# Minibinder mutations against 3-hexulose-6-phosphate isomerase

The target was 3-hexulose-6-phosphate isomerase from Methanococcales.

Target sequence: MSKLEELDIVSNNILILKKFYTNDEWKNKLDSLIDRIIKAKKIFIFGVGRSGYIGRCFAMRLMHLGFKSYFVGETTTPSYEKDDLLILISGSGRTESVLTVAKKAKNINNNIIAIVCECGNVVEFADLTIPLEVKKSKYLPMGTTFEETALIFLDLVIAEIMKRLNLDESEIIKRHCNLL

Starting binder: GNRLFDDFARFDADDLLRELSEAEDDPDAYAAYYRRVLGPDAEYYAGDYPEPGLMSPMSLRSYILDYRAALRRQ

Predicted complex (target, then binder):
Amino acid sequence: MSKLEELDIVSNNILILKKFYTNDEWKNKLDSLIDRIIKAKKIFIFGVGRSGYIGRCFAMRLMHLGFKSYFVGETTTPSYEKDDLLILISGSGRTESVLTVAKKAKNINNNIIAIVCECGNVVEFADLTIPLEVKKSKYLPMGTTFEETALIFLDLVIAEIMKRLNLDESEIIKRHCNLL
Amino acid sequence: GNRLFDDFARFDADDLLRELSEAEDDPDAYAAYYRRVLGPDAEYYAGDYPEPGLMSPMSLRSYILDYRAALRRQ
Repeated sequence: MSKLEELDIVSNNILILKKFYTNDEWKNKLDSLIDRIIKAKKIFIFGVGRSGYIGRCFAMRLMHLGFKSYFVGETTTPSYEKDDLLILISGSGRTESVLTVAKKAKNINNNIIAIVCECGNVVEFADLTIPLEVKKSKYLPMGTTFEETALIFLDLVIAEIMKRLNLDESEIIKRHCNLL
Repeated sequence: GNRLFDDFARFDADDLLRELSEAEDDPDAYAAYYRRVLGPDAEYYAGDYPEPGLMSPMSLRSYILDYRAALRRQ
């Protein structure tokens, strides 16, 4: 009988992320993601439900580092253009609103990244597919294990960008909203 | 390097994806597919946990999808 079964599952899923740092092929995916982020004029992020909250977390951190970063459908989100990047977060890859956003973006450019647990329909529009192959659990329902792993993965992407661009917390502090 | 892309370039990308879908649920068929696509020295492409030496079908699919997307941009 395991008293820590859910914690062991979560921990093991997070440890899968080590391959982005130790395996050359997965390093290439991470490098491609980061290169596209750094090169993009504007960065658009979209997801639904809990994946949407994770997307908003990432958008805020990118803004903290000085990027023009937006979550799709908010009041200040501008038009998507040819030099922009779209990052989609969808565990199943089959979320209807995510597919609609992907289709519209594909008509504009070829700069779509899909972060998925399963290769659903959205990967047909992606120019880079990042699978997070997590184990699921009865007491970690629905997309929980994917979503928490995606949050940590994206925080690690922020860390890598900071290292490559020689940015520290002072960059974040000066851009963080000082009215809160 | 795009070593995987060099291997994929010997085949039609849509065929690669269809044939992967046909093979992925049978371990022997997948292993045969894997070696045919990536060559007799499949160990060049270290596997994911818990299967060292082979990528999972999903991991391999993601790389073939990236390859096909790169072709469509050219």

All structures and effects on binding were computed, not measured.

## The interface edges and the target's Cys117 loop

For the first candidate, Leu4Asp/Tyr45Ala/Arg73Glu, the predicted outcome was a loss of affinity. Binder Leu4 and Tyr45 had both rested against target Glu25, while Arg73 had formed a salt bridge with target Asp127. The mutations removed these contacts and set a carboxylate beside each acid, so repulsion probably contributed. The starting design remained the incumbent.

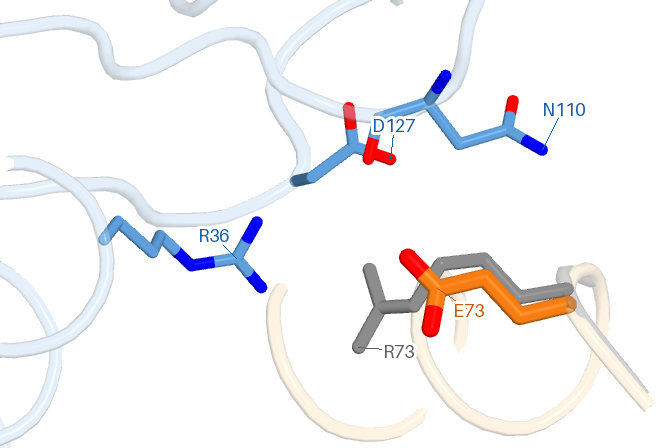
Arg73Glu is shown with the old side chain in gray, the new one in orange, and target Arg36, Asn110 and Asp127 in blue. Each close-up shows one of several predicted models, with close polar atoms joined by dashes; the discussion ignores those that don't recur across predictions.

With Ala46Asp/Met58Leu/Ala69Arg, binding was expected to decrease sharply. On the binder's fourth helix, Met58 had covered target Cys117, Glu118, Cys119, Pro131 and Glu133, and Ala69 had touched target Asp127. Binder loop residue Ala46 had no steady partner. The candidate could not be placed reliably on the target, leaving the cause unresolved.

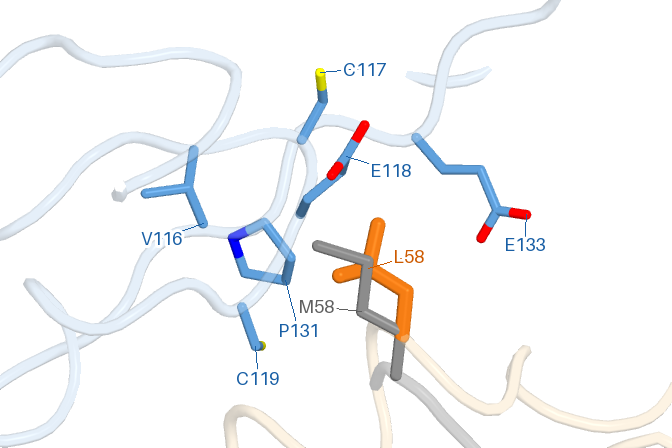
Met58Leu is shown with target Val116 to Cys119, Pro131 and Glu133.

Pro50Tyr/Met58Leu was predicted to bind better and became the incumbent. Leu58 kept the methionine's contacts except target Cys119, while binder loop position 50 had no steady contact before or after. The less flexible leucine may have been easier to hold in place, though neither mutation was tested alone.

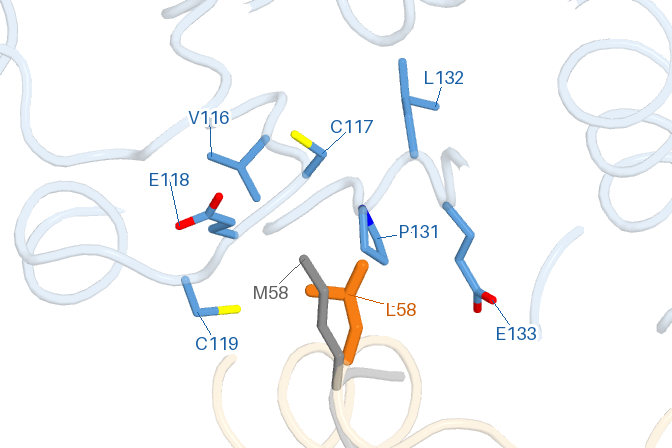
Met58Leu is shown among target Val116 to Cys119 and Pro131 to Glu133.

## Around target Trp26, Lys29 and Pro131

Applied to this binder, Tyr63Phe was predicted to be beneficial, and it was carried forward. The ring, midway along the fourth helix, still lay against target Glu25, Trp26 and Lys29, but lost its hydrogen bonds to the backbone of the first two. Binder Ser62 gained a backbone hydrogen bond to target Lys29. The hydroxyl's bonds may not have repaid the cost of taking it out of water.

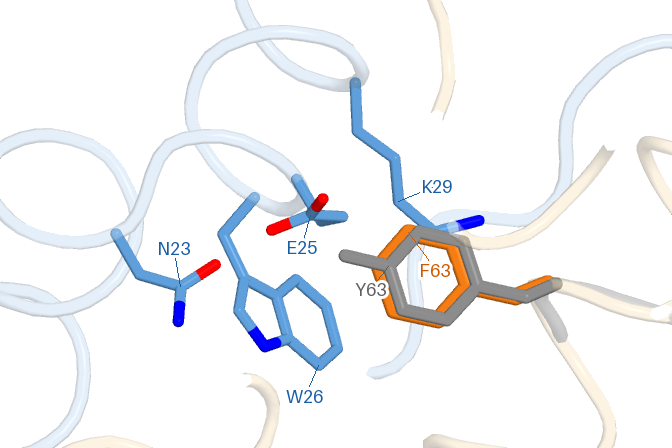
Tyr63Phe is shown with target Asn23, Glu25, Trp26 and Lys29.

The Ser56Arg/Arg61Val/Arg68Ile candidate was modelled as binding far less tightly than the incumbent. Ser56 had hydrogen-bonded to target Glu133, Arg61 had leaned on target Cys119, and Arg68 had paired with target Glu124. No dependable complex emerged, perhaps because several supports in and just before the fourth helix changed at once.

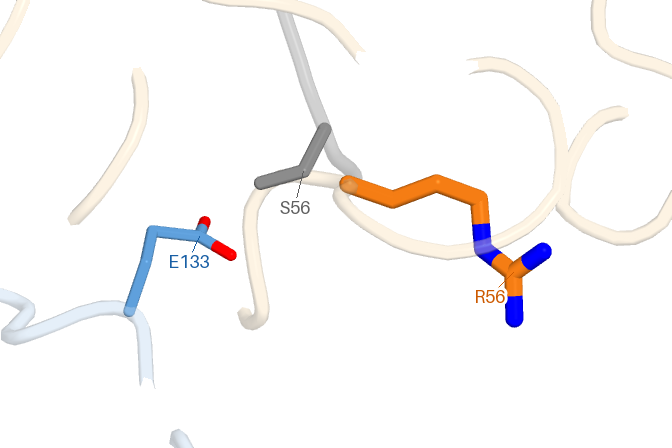
Ser56Arg is shown near target Glu133, with the variant laid onto the earlier design's pose.

Relative to the incumbent, Phe63Tyr/Gln74Arg made a poorer predicted binder. The restored hydroxyl bonded to the backbone of target Trp26, and binder Ser62 lost its backbone bond to target Lys29. The binder's terminal residue 74 had no steady contact in either form, so the result was consistent with a preference for phenylalanine at 63.

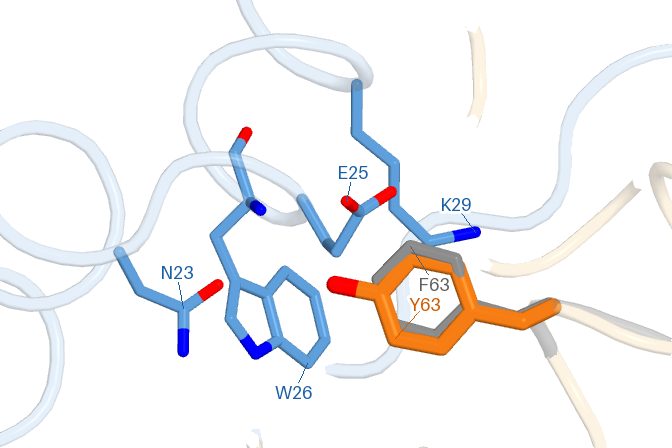
Phe63Tyr is shown with target Asn23, Glu25, Trp26 and Lys29.

For Ser62His/Arg73Leu, the prediction was a large loss of affinity. His62 gave up the serine's hydrogen bonds to target Lys29 for one to target Thr129, and Leu73 could not keep the salt bridge to target Asp127. Binder Leu58 also lost touch with target Cys117 and Pro131, suggesting that the bulky histidine disturbed packing one helical turn away.

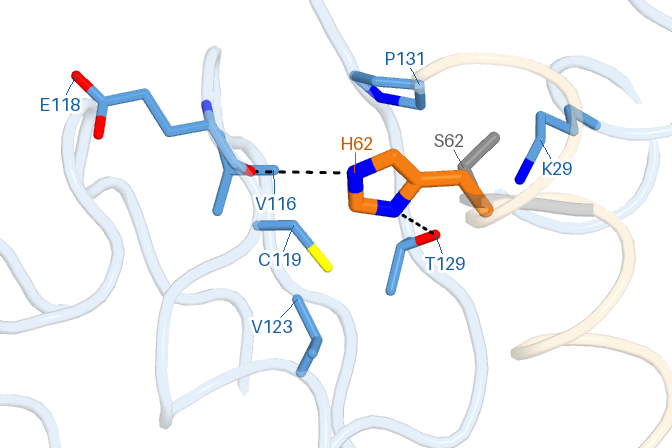
Ser62His is shown with target residues including Lys29, Cys119, Thr129 and Pro131.

Once Leu58His was introduced, binding was expected to decrease. The histidine made a hydrogen bond to the backbone of target Cys119 but no longer lay against target Cys117 or Pro131. The new polar contact apparently did not make up for that nonpolar packing.

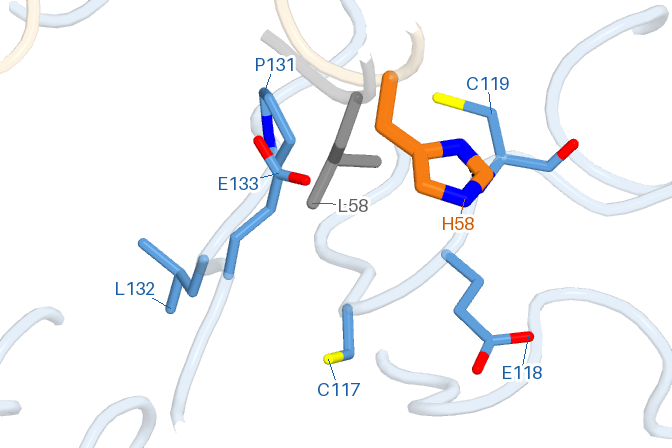
Leu58His is shown with target Cys117 to Cys119 and Pro131 to Glu133.

## The target surface from Val123 to Pro131

Predicted binding was much poorer with Tyr49Met/Arg68Tyr/Ala69Asn. Met49, in a binder loop, only grazed target Thr22, and Tyr68 lost the salt bridge to target Glu124. Asn69 bonded to the backbone of target Ala126, but binder Arg73 parted from target Asn110 and Asp127. Losing both charge pairs along this acidic edge was a plausible cause.

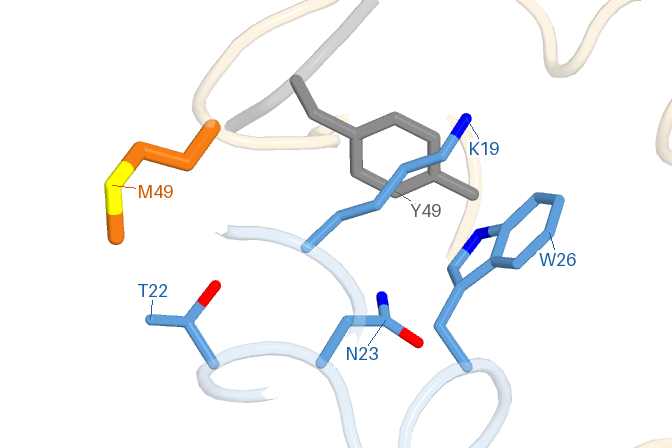
Tyr49Met is shown with target Lys19, Thr22, Asn23 and Trp26.

Leu58Ile/Ser62Val/Ala69Asp was predicted to be strongly detrimental. Ile58 no longer reached target Pro131 or Glu133, Val62 lost the hydrogen bonds to target Lys29, and Asp69 left target Asp127, possibly through charge repulsion. The binder shifted, gaining contacts around target Lys19, Asn23 and Trp26 while its Leu65 and Asp66 came away from target Val123, Leu128 and Thr129.

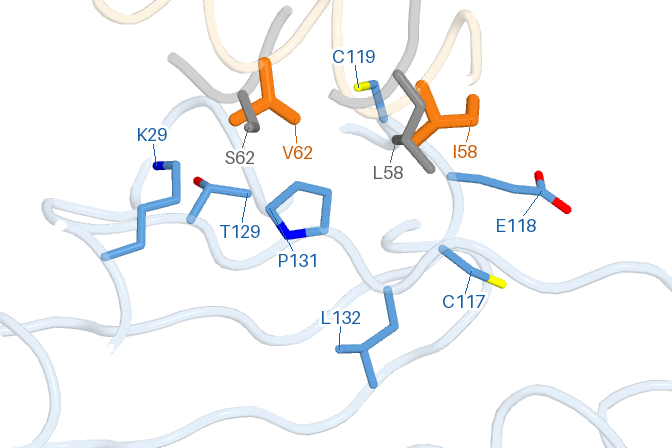
Leu58Ile/Ser62Val is shown with target residues including Lys29, Cys117, Thr129 and Pro131.

The Arg73Phe candidate was computed to bind about as tightly as the incumbent and was not kept. The ring settled against target Asn110 and Asp127, removing both the salt bridge to the latter and a positive charge near target Arg36. These effects may have cancelled, and the bridge itself appeared dispensable.

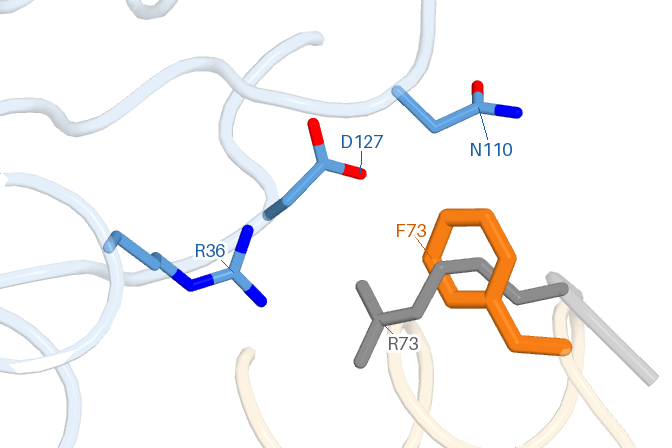
Arg73Phe is shown with target Arg36, Asn110 and Asp127.

## The interface centre and the adjoining binder loop

Ser62Ile/Phe63Glu made a far poorer predicted binder than the incumbent. Ser62 had hydrogen-bonded to target Lys29, and Phe63 had covered target Glu25, Trp26 and Lys29. No reliable arrangement was found for the candidate. Crowding at 62 and a carboxylate replacing the ring near target Glu25 were both possible reasons.

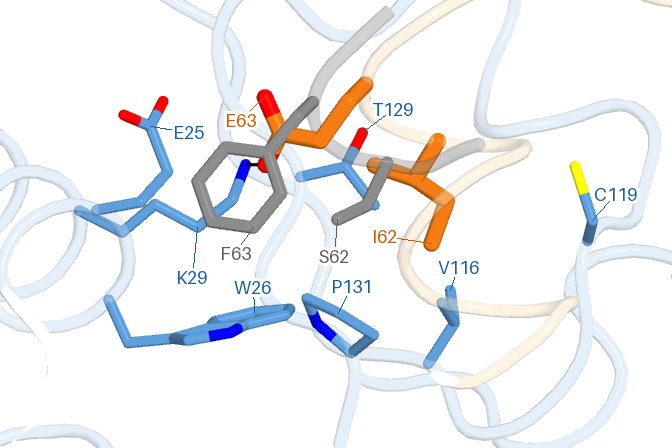
Ser62Ile/Phe63Glu is shown with target residues including Glu25, Trp26, Lys29 and Pro131.

For Ala46Asp alone, the predicted outcome was essentially unchanged affinity, and the incumbent stayed. The alanine had only brushed target Asn23, and the aspartate found no steady partner. With Leu58 also tolerated, suspicion for the second candidate's decline fell on Ala69Arg, although that mutation was not isolated.

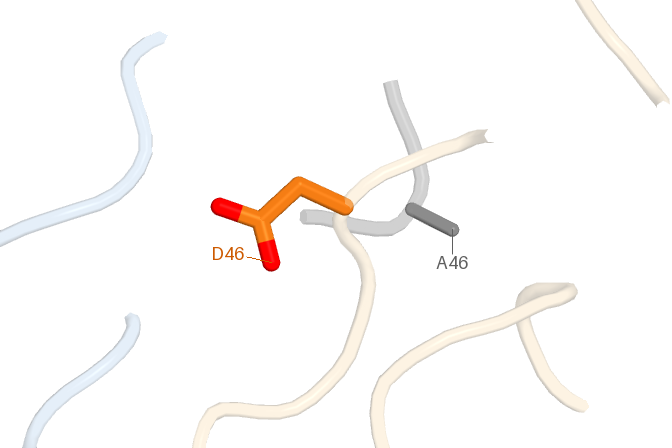
Ala46Asp is shown with no target residue close enough to be drawn.

With Leu58Ala/Ser62Arg, binding was expected to fall steeply. Both original side chains had touched target Pro131, and the candidate's position on the target was too uncertain to interpret. Alanine probably left the leucine's patch uncovered, while arginine would have brought bulk and positive charge toward target Lys29.

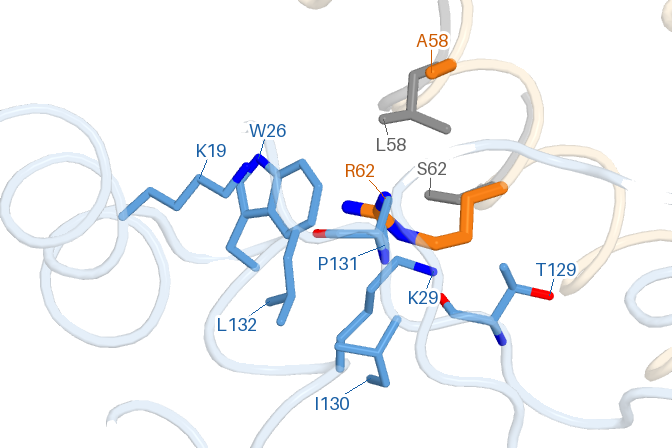
Leu58Ala/Ser62Arg is laid onto the earlier design's pose, near target residues including Trp26, Lys29, Thr129 and Pro131.

Binding was likely to be much poorer with Leu58Asn/Ser62Val/Ala69His, according to the prediction. Asn58 traded the leucine's packing for a hydrogen bond to the backbone of target Cys117, Val62 lost its link to target Lys29, and His69 had no lasting contact. As in the earlier candidate mutated at these positions, the binder shifted and its Asp66 left target Leu128 and Thr129.

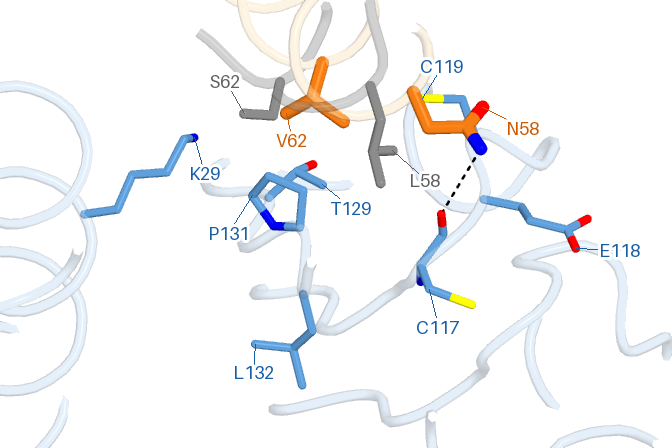
Leu58Asn/Ser62Val is shown with target residues including Lys29, Cys117, Cys119 and Pro131.

## Around target Lys19 and Lys29

Asp7Glu/Gly47Asp/Ser59Asp was predicted to be beneficial and became the incumbent. Ser59 had hydrogen-bonded to target Glu133, whereas Asp59 formed a salt bridge with target Lys19 and stayed against target Trp26. Glu7 made no steady contact and Asp47 only skimmed the target. Elsewhere, binder Tyr49 gained contact with target Glu133, and binder Ser62 lost its backbone bond to target Lys29. The new bridge may have outweighed repulsion between Asp59 and target Glu133, but no single mutation could be credited.

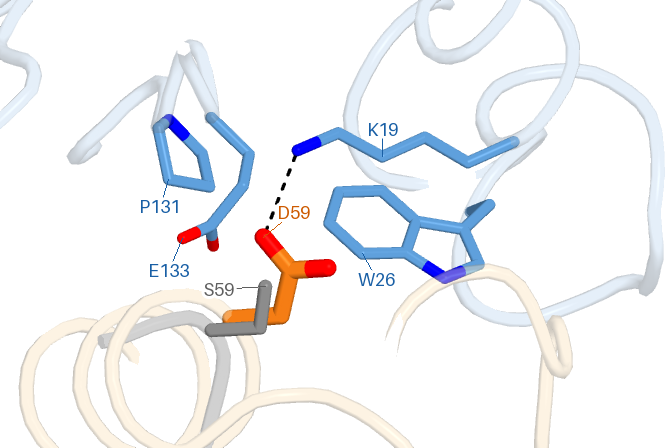
Ser59Asp is shown with target Lys19, Trp26, Pro131 and Glu133.

The Leu58Tyr/Asp59Leu candidate was modelled as binding far less tightly. Tyr58 kept the leucine's partners and added hydrogen bonds to the backbone of target Val116 and Cys117. Leu59 lost the bridge to target Lys19, which binder Asp47 took up while approaching the like charge of target Glu133. Binder Tyr49 lost its packing against both of those residues. This rearrangement may have been costly, but the contacts did not fully explain so large a drop.

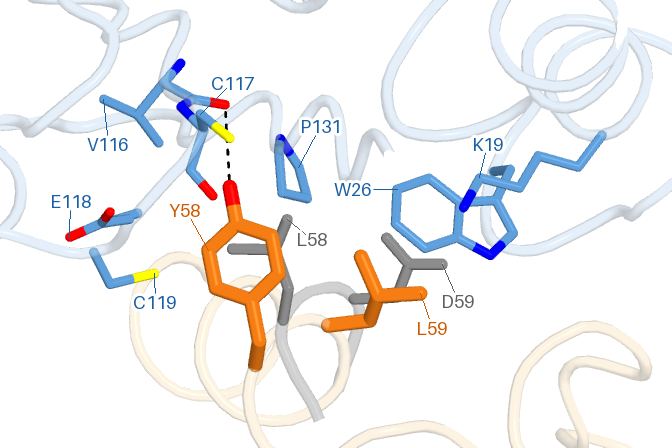
Leu58Tyr/Asp59Leu is shown with target Lys19, Trp26, Val116 to Cys119 and Pro131.

Relative to the incumbent, Asp66Pro made a much poorer predicted binder, with no trustworthy placement on the target. Asp66 had joined two parts of the target, pairing with its Lys29 while touching its Leu128 and bonding to its Thr129 backbone. Proline lacks the carboxylate for those polar contacts and probably also distorted the binder's fourth helix.

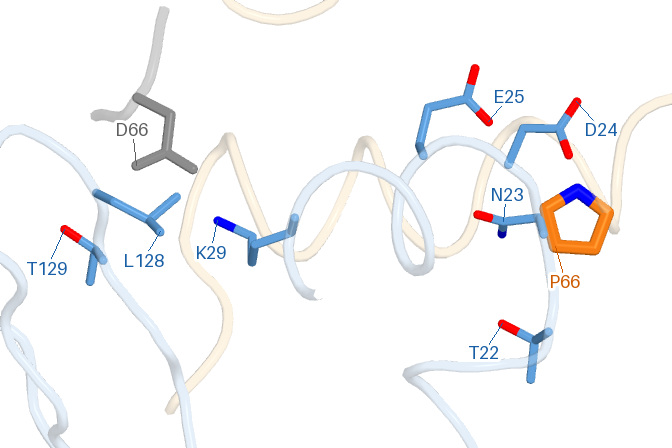
Asp66Pro is laid onto the earlier design's pose, near target residues including Lys29, Leu128 and Thr129.

## The whole interface

The best design carried Asp7Glu/Gly47Asp/Pro50Tyr/Met58Leu/Ser59Asp/Tyr63Phe. Its interface was modelled with confidence, and it was predicted to bind far better than the starting design.

Final binder: GNRLFDEFARFDADDLLRELSEAEDDPDAYAAYYRRVLGPDAEYYADDYYEPGLMSPLDLRSFILDYRAALRRQ

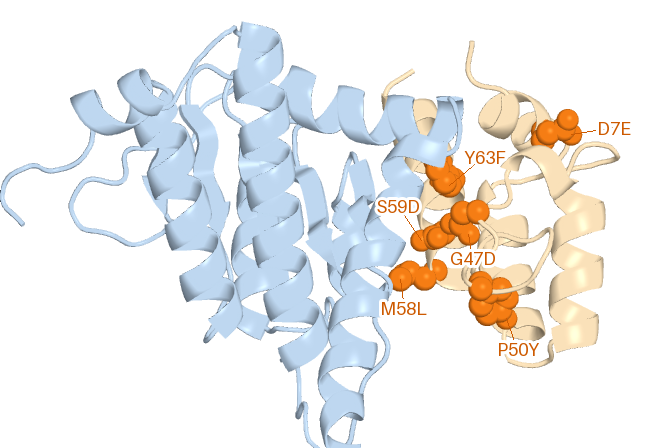
The final complex is shown with the target in pale blue, the binder in pale orange, and side chains that differ from the start as orange spheres.

The predictions favored an interface carried by the binder's fourth helix, with leucine at 58 against target Cys117 and Pro131 and phenylalanine at 63 against target Trp26. Around these, they favored complementary polar groups: a small Ser62 and an acidic Asp66 for target Lys29, Asp59 for target Lys19, and Arg68 for target Glu124. Alanine was preferred at binder position 69, while 73 accepted arginine or phenylalanine. The evidence for 59, 62, 68 and 69 came only from combined mutations.

The predictions disfavored histidine at 58, tyrosine at 63 and proline at 66. Less certainly, they argued against larger side chains at 62 and 69 and against acids facing target Glu25 or Asp127. Added hydrogen bonds did not by themselves signal better predicted binding, particularly when packing or charge pairs were lost along the way.